# Shaping a nanobody against a Sporichthya monooxygenase

A methionine on a helix of the target, an antibiotic biosynthesis monooxygenase from Sporichthya, lies amid leucines and phenylalanines of the starting nanobody. Every structure and binding effect described here is computed, not measured.

Target sequence: MLLVARVPGITDPTEFQAEAEAALAALATRPGWVSGRIGRALDDPDCWVLVCEWDDVGSGRRGLTTGAVRIAIMPLMARLPNEPGTFEIVSCA

Starting nanobody: EVQLQASGGGLVQAGGSLRLSCAASGSFFLVLAFAWYRQSPGKERELVAKSSVSGTSYADSVKGRFTISNDAAKNTVDLQMNSLKPEDTAVYYCNAYYLDFGGPNFDRKEVWGQGTQVTVSS

This is the structural model for those sequences.
């Protein structure tokens, strides 16, 4: 499963990056985690993206909803626009 | 489908205390905010207290007497009600605003508990 979390309108990038890194660290403790990346939009420095990968959809959904990680990820998840954010991996190169 | 289960209501004398509890259950969800509302006969439902990542807020009529607290790990919210008055008599409803991961989008949804009666006698 891929999670693509777009986070627009960040006004304190140092604090946000620390928050996002803490969220990735918590998620990485859960079974089925593959990788996580934090990016910034090239032409909008206030817009960030978090890209996470899990082995399968079940692992991703369990990881995101686990009580042990809720506190760490909630500030990030509360910022997300209502848009597609979770994807099945259908092909890899 | 997230469900809320509220408990802890009852009959108490003025000046007494009660603690309400509400638990969210379901699959693939994250609660973003809990709130307590109340409704007296013949009146509209009113916000009593709210807890979210932005902090807590209270209705003016309950400030200093009521305390909302949540446990994000357990998906529970409590309302500690102290120095109760007859005007606090109402049905109390818990409410959750949550993020649903059951589909492809980050859908935001709202759900209500069934309510619990609080009666304060003078």
């Amino acid at each position: 499963m891929l999670l693509v979390a777009r986070v627009p309108g960040i006004t304190d990038p140092t604090e946000f990056q620390a928050e996002a890194e803490a969220a990735l660290a918590a998620l990485a403790t859960r079974p089925g985690w593959v990788s996580g990346r934090i990016g910034r939009a090239l032409d909008d420095p206030d817009c960030w993206v978090l890209v996470c990968e899990w082995d399968d959809v079940g692992s991703g959904r369990r990881g995101l909803t686990t009580g042990a990680v809720r506190i760490a990820i909630m500030p990030l998840m509360a910022r997300l626009p209502n848009e597609p954010g979770t994807f099945e991996i259908v092909s890899c190169a | 489908e997230v469900q809320l289960q509220a408990s802890g209501g009852g009959l108490v004398q003025a000046g007494g205390s009660l603690r309400l509890s509400c638990a969210a259950s379901g699959s693939f969800f994250l609660v973003l905010a809990f709130a307590w509302y109340r409704q007296s006969p013949g009146k509209e439902r009113e916000l009593v207290a709210k807890s979210s990542v932005s902090g807590t807020s209270y209705a003016d009529s309950v400030k200093g007497r009521f305390t909302i607290s949540n446990d994000a790990a357990k998906n529970t919210v409590d309302l500690q009600m102290n120095s109760l008055k007859p005007e606090d008599t109402a049905v109390y409803y818990c409410n959750a605003y949550y993020l649903d991961f059951g589909g492809p989008n980050f859908d935001r949804k709202e759900v209500w508990g069934q309510g619990t009666q609080v009666t304060v006698s003078s």

Numbering runs sequentially along each chain rather than following an antibody scheme. Residues belong to the nanobody unless marked as the target's. Each candidate is built on and compared with the baseline, the best design so far.

## 1. Leu30Ala and Phe106His

Problem: Does the Leu30Ala, Phe106His candidate show enhanced predicted affinity over the baseline?

Solution: No, greatly diminished. Leu30 in CDR1 rests against target Arg70, Met74 and Met77, and Phe106 in CDR3 against target Leu3, Met77, Leu80, Gly85 and Thr86. The candidate has no reliable placement. Alanine is short and histidine polar, so either could weaken this largely hydrophobic packing.

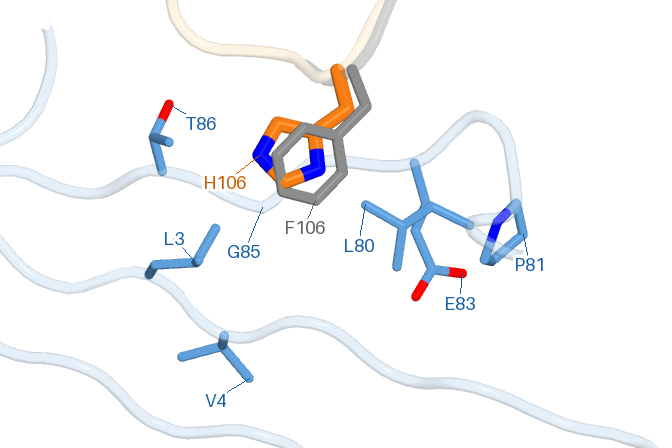
Phe106His near target Leu3, Leu80 and Thr86, with the old side chain gray, the new one orange and target residues blue. Throughout, dashed lines are the polar contacts of just the one model drawn; only those that persist from model to model count as bonds in the text.

## 2. Phe28Tyr and Leu32Met

Problem: True or false: the Phe28Tyr, Leu32Met candidate and the baseline are predicted to bind about equally?

Solution: True. In CDR1, tyrosine keeps the ring against target Arg61, and methionine replaces leucine against target Ala78. These conservative changes find no new partners, and a backbone hydrogen bond from Pro104 to target Thr86 disappears. The baseline stays.

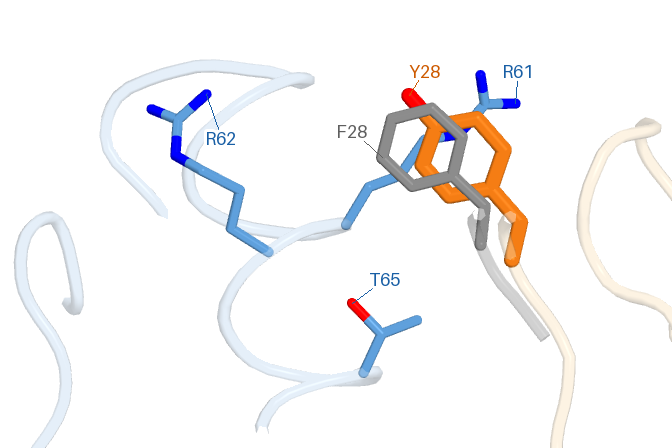
Phe28Tyr beside target Arg61, Arg62 and Thr65.

## 3. Phe28Tyr and Phe34Trp

Problem: Might the Phe28Tyr, Phe34Trp candidate be expected to bind more poorly?

Solution: No; binding should be similar. Tyr28 again lies against target Arg61, while CDR1 position 34 makes no lasting target contact with either ring. Neither change is kept.

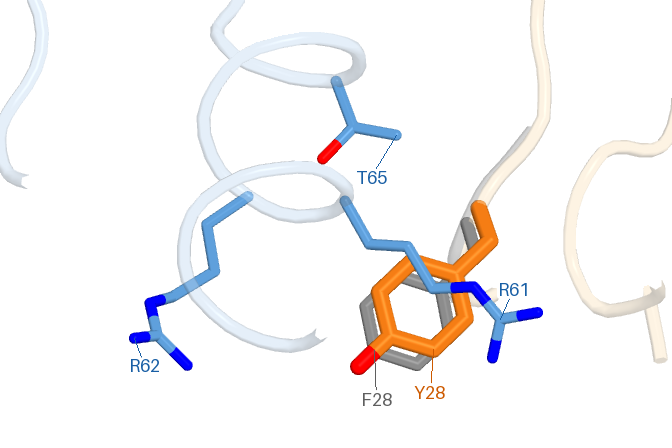
Phe28Tyr with target Arg61, Arg62 and Thr65.

## 4. Pro104His

Problem: Does Pro104His enhance predicted affinity?

Solution: No, it is comparable. Pro104 in CDR3 hydrogen-bonds to the backbone of target Gly85 and Thr86. Histidine loses that pairing but retains a backbone hydrogen bond with target Thr86, suggesting that the proline ring is dispensable.

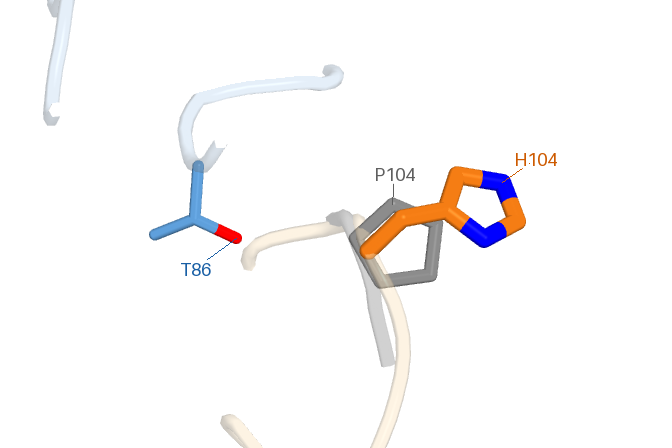
Pro104His beside target Thr86.

## 5. Asp107Gly and Arg108Tyr

Problem: True or false: the Asp107Gly, Arg108Tyr candidate is predicted to bind about as well as the baseline?

Solution: False; it is predicted to bind worse. In CDR3, Asp107 only grazes target Asn82, but Arg108 hydrogen-bonds to the backbone of target Leu80. The candidate's position is uncertain. Tyrosine may fail to replace that bond, or glycine may loosen the loop.

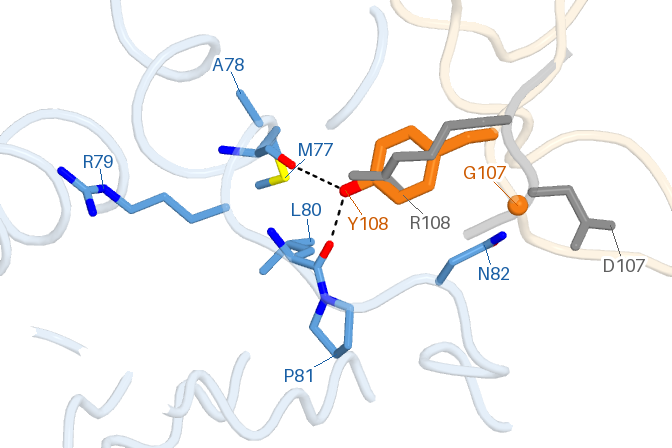
Arg108Tyr and Asp107Gly near target Leu80, Pro81 and Asn82.

## 6. Leu99Trp and Phe101Asp

Problem: Might the Leu99Trp, Phe101Asp candidate be expected to bind more poorly?

Solution: Yes, far poorer binding is expected. Both original CDR3 side chains touch target Met77, and Phe101 also meets target Thr65. No dependable complex emerges. Aspartate brings charge to a greasy surface and tryptophan needs more room than leucine, so either could be responsible.

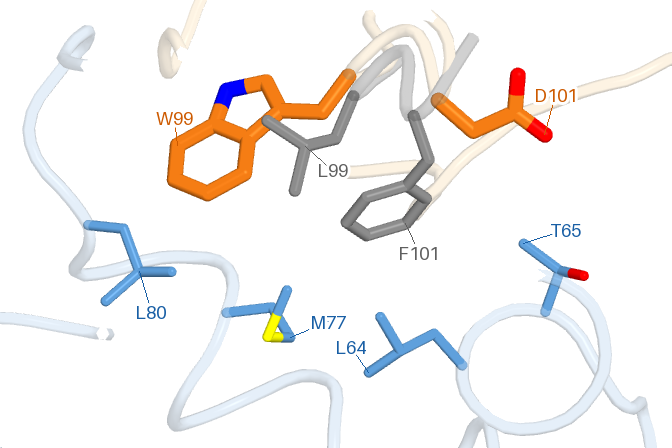
Phe101Asp and Leu99Trp, laid onto the earlier design's pose, with target Leu64, Thr65, Met77 and Leu80.

## 7. Leu30Ser and Asp107Leu

Problem: Does the Leu30Ser, Asp107Leu candidate show enhanced predicted affinity?

Solution: No, diminished. Small, polar serine is unlikely to cover target Met74 and Met77 as Leu30 does, though the candidate cannot be placed reliably. Both candidates that shrink Leu30 fare badly, but so do both that replace Asp107, leaving the cause open.

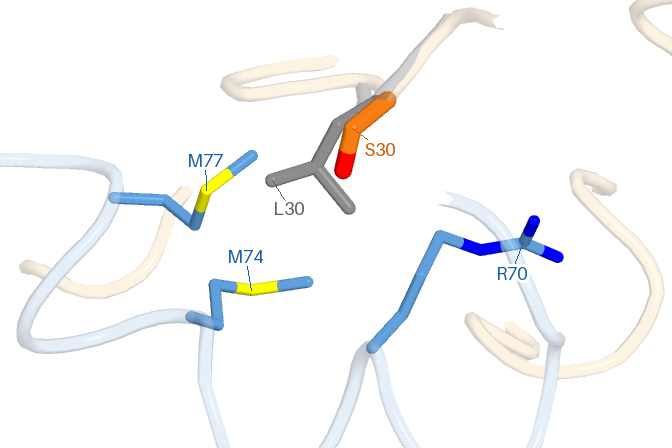
Leu30Ser facing target Arg70, Met74 and Met77.

## 8. Leu99Ile and Phe101Tyr

Problem: True or false: the Leu99Ile, Phe101Tyr candidate and the baseline are predicted to bind about equally?

Solution: False; the candidate is predicted to bind better. Ile99 keeps the contact with target Met77. Tyr101 preserves the backbone hydrogen bond to target Arg61 and the packing with target Thr65 and Met77, and now reaches target Leu64. Arg108 also settles against target Asn82. Fuller packing plausibly helps, though neither change is tested alone. Both enter the baseline.

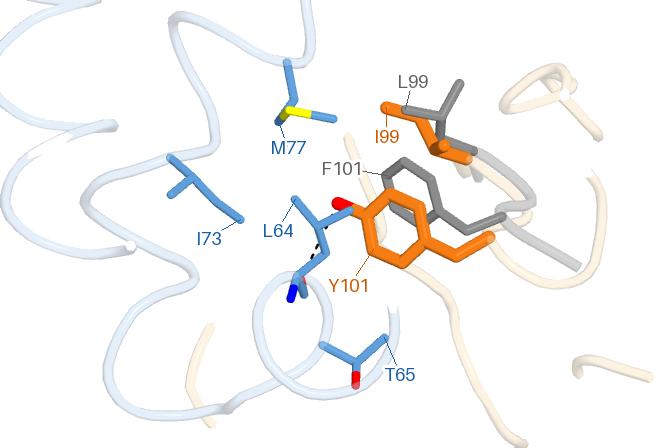
Phe101Tyr and Leu99Ile near target Leu64, Thr65, Ile73 and Met77.

## 9. Ile99Trp

Problem: Might Ile99Trp be expected to weaken binding?

Solution: Yes, far poorer binding is expected. Ile99 sits against target Met77, whereas the tryptophan candidate finds no convincing arrangement. The loop, as it stands, may be unable to accommodate the large indole ring.

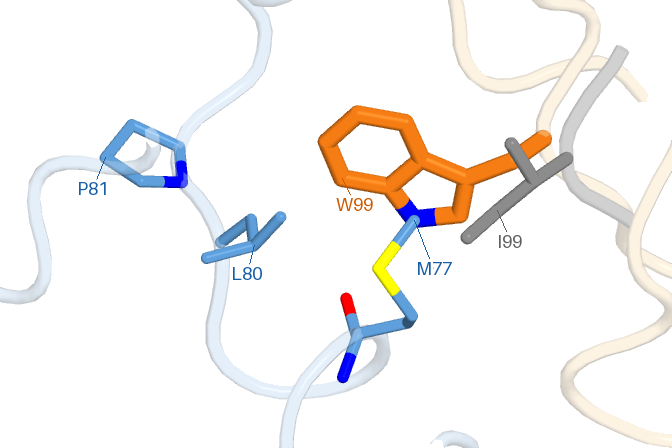
Ile99Trp near target Met77, Leu80 and Pro81.

## 10. Phe34Trp

Problem: Does Phe34Trp alone enhance predicted affinity?

Solution: No, it is greatly diminished. Phe34 has no persistent target contact, yet the candidate's placement becomes unreliable. Candidate 3 tolerates this change alongside Phe28Tyr on the earlier baseline, and the contacts do not explain the difference.

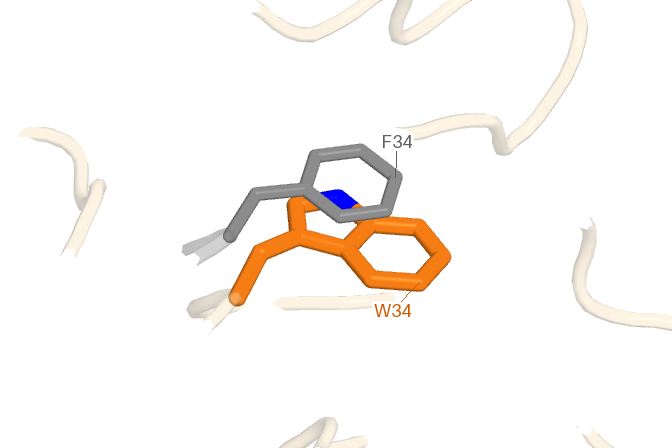
Phe34Trp, with no target residue close enough to be drawn.

## 11. Phe29Glu

Problem: True or false: the Phe29Glu candidate and the baseline are predicted to bind about equally?

Solution: False; the candidate is predicted to bind far worse. Phe29 only brushes target Thr65, and with glutamate no trustworthy complex forms. So light a contact hardly explains the loss; perhaps the ring supports CDR1's shape in a way a charged side chain cannot.

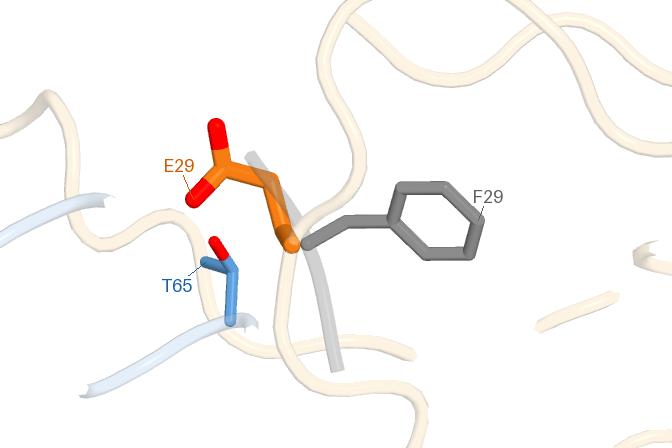
Phe29Glu near target Thr65.

## 12. Phe28Tyr and Ser54Arg

Problem: Might the Phe28Tyr, Ser54Arg candidate be expected to bind more poorly?

Solution: No; binding should be similar. Either ring at position 28 leans on target Arg61 and Thr65, and neither serine nor arginine at CDR2 position 54 engages the target consistently. The baseline stays.

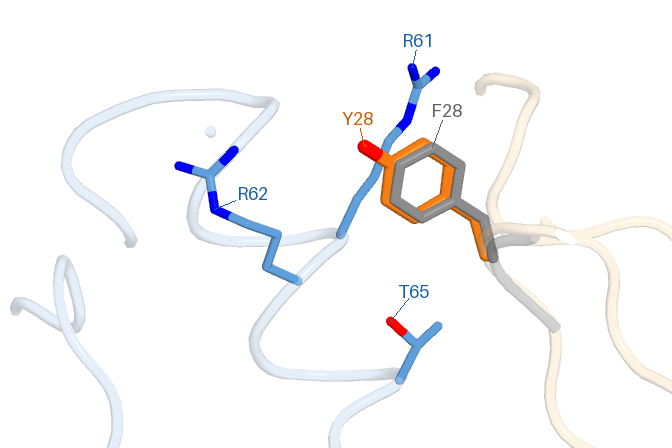
Phe28Tyr next to target Arg61, Arg62 and Thr65.

## 13. Phe106Leu

Problem: Does Phe106Leu enhance predicted affinity?

Solution: No, it is comparable. Phe106 contacts target Leu3, Leu64, Met77 and Thr86. Leucine instead meets target Leu80 and forms a backbone hydrogen bond with target Glu83. Arg108 trades packing against target Asn82 for a bond to the backbone of target Ala78. Gains apparently offset losses, and Phe106 stays.

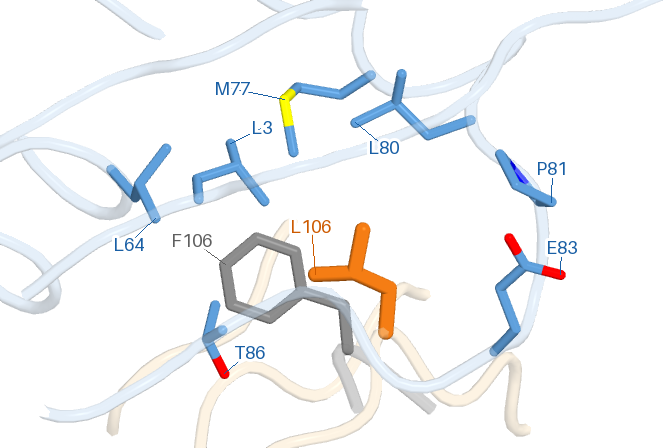
Phe106Leu among target Leu3, Leu64, Met77, Leu80, Glu83 and Thr86.

## 14. Ile99Trp and Asn105Gly

Problem: True or false: the Ile99Trp, Asn105Gly candidate and the baseline are predicted to bind about equally?

Solution: False; the candidate is predicted to bind better. Trp99 keeps isoleucine's contact with target Met77, hydrogen-bonds to that residue's backbone and extends to target Leu80 and Pro81. Gly105 gives up asparagine's packing with target Glu83 and Pro84 and merely skims target Thr86. Leu32 now reaches target Met77, Gly103 bonds to target Arg61 and Arg108 to the backbone of target Ala78, while Pro104 loses a bond to target Thr86.

Since tryptophan alone fares badly in candidate 9, glycine probably gives CDR3 the freedom to seat it. Glycine is never tested alone. Both changes join the baseline.

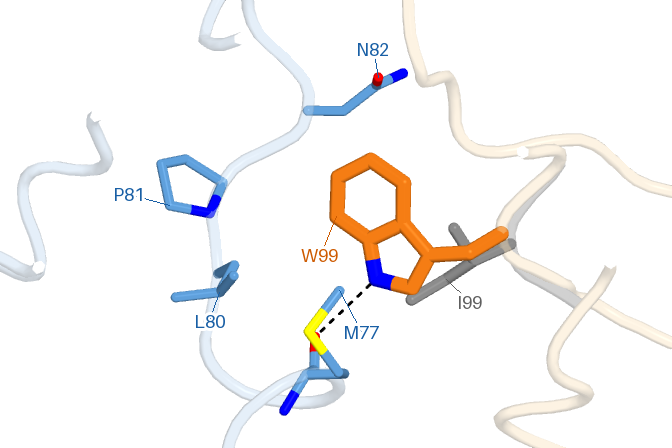
Ile99Trp beside target Met77, Leu80, Pro81 and Asn82.

## 15. Ser54Arg

Problem: Might Ser54Arg alone be expected to weaken binding?

Solution: No; it should bind better. Ser54 has no stable partner, while Arg54 approaches target Arg79, a pairing of like charges that would ordinarily repel. Val53 shifts from target Met74 to target Pro75. These contacts do not clearly explain the gain, and candidate 12 shows none, so it may depend on context. Arg54 joins the baseline.

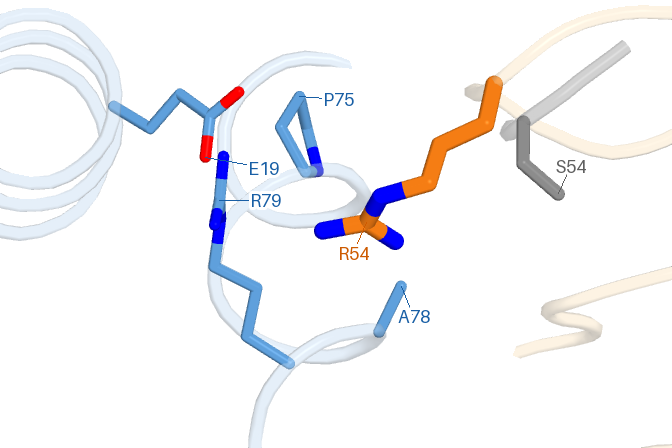
Ser54Arg near target Glu19, Pro75, Ala78 and Arg79.

## 16. Phe106Ile

Problem: Does Phe106Ile enhance predicted affinity?

Solution: No, it is greatly diminished. Phe106 now touches target Met1, Leu64 and Thr86, with a backbone hydrogen bond to the last. Isoleucine retains only the packing with target Thr86. Phe28 loses target Arg62, and Val53 slips from target Pro75 back to Met74. Leucine is tolerated in candidate 13, so isoleucine's branching near the backbone, or the altered loop, may matter more than losing the ring.

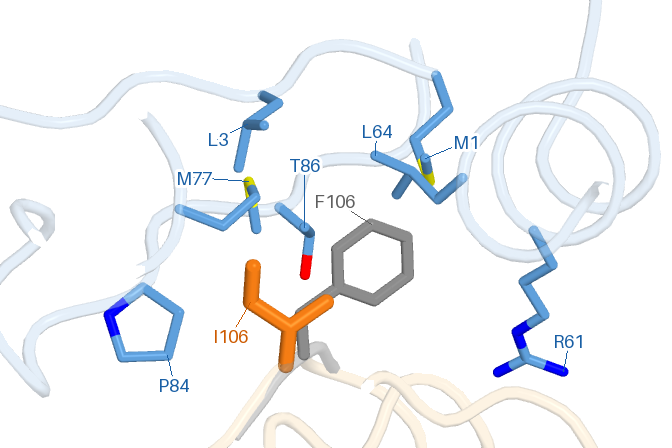
Phe106Ile among target Met1, Leu3, Leu64, Met77 and Thr86.

## 17. Val53Ile

Problem: True or false: the Val53Ile candidate and the baseline are predicted to bind about equally?

Solution: True. Both side chains rest against target Pro75 from CDR2, and the extra carbon finds no new partner. Val53 stays.

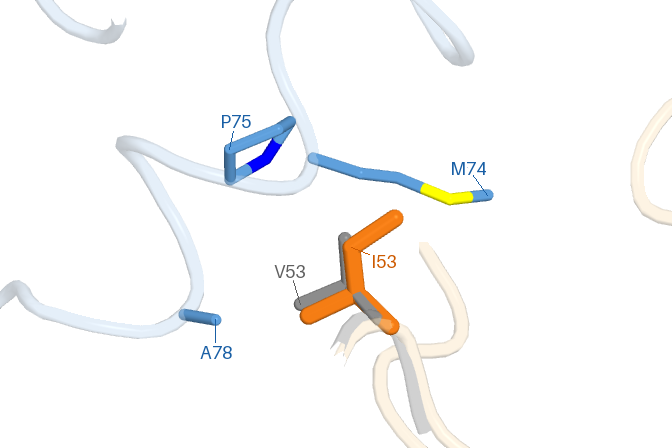
Val53Ile near target Met74, Pro75 and Ala78.

## What this target wants

Candidate 15 is the best design, carrying Ser54Arg, Leu99Trp, Phe101Tyr and Asn105Gly relative to the start. It is predicted to bind far better than the starting nanobody, with moderate confidence in the modelled interface.

Final nanobody: EVQLQASGGGLVQAGGSLRLSCAASGSFFLVLAFAWYRQSPGKERELVAKSSVRGTSYADSVKGRFTISNDAAKNTVDLQMNSLKPEDTAVYYCNAYYWDYGGPGFDRKEVWGQGTQVTVSS

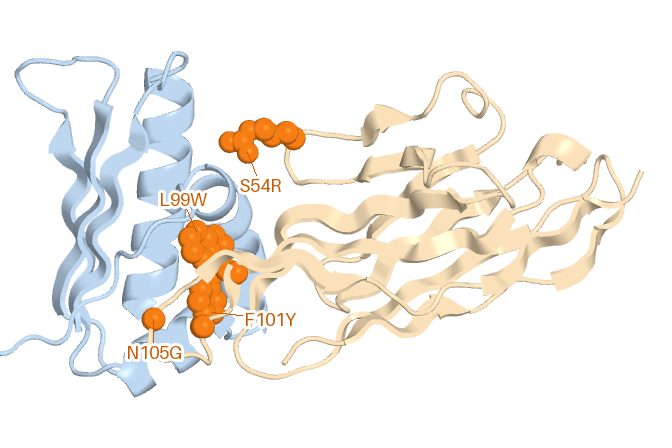
The final complex, with the target pale blue, the nanobody pale orange and side chains that differ from the start as orange spheres.

The predictions favor hydrophobic cover around target Met77, supplied by Leu30, Leu32, Trp99 and Tyr101, with tryptophan favored only alongside flexible Gly105. They favor phenylalanine at 106, against target Met1, Leu64 and Thr86, although leucine serves on an earlier baseline. Position 28 accepts phenylalanine or tyrosine, and position 53 valine or isoleucine. Arg54 helps in the final setting, for unclear reasons.

Hydrogen bonds border this patch: the backbone of positions 101 to 103 holds target Arg61, framework Ala72, Ala73 and Asn75 hold target Arg70, and Arg108 reaches the backbone of target Leu80.

The predictions disfavor Glu29, Ile106, Trp99 without Gly105 and, in one setting, Trp34. Paired changes also argue, less decisively, against shrinking Leu30, placing aspartate at 101 or histidine at 106, and replacing Asp107 or Arg108.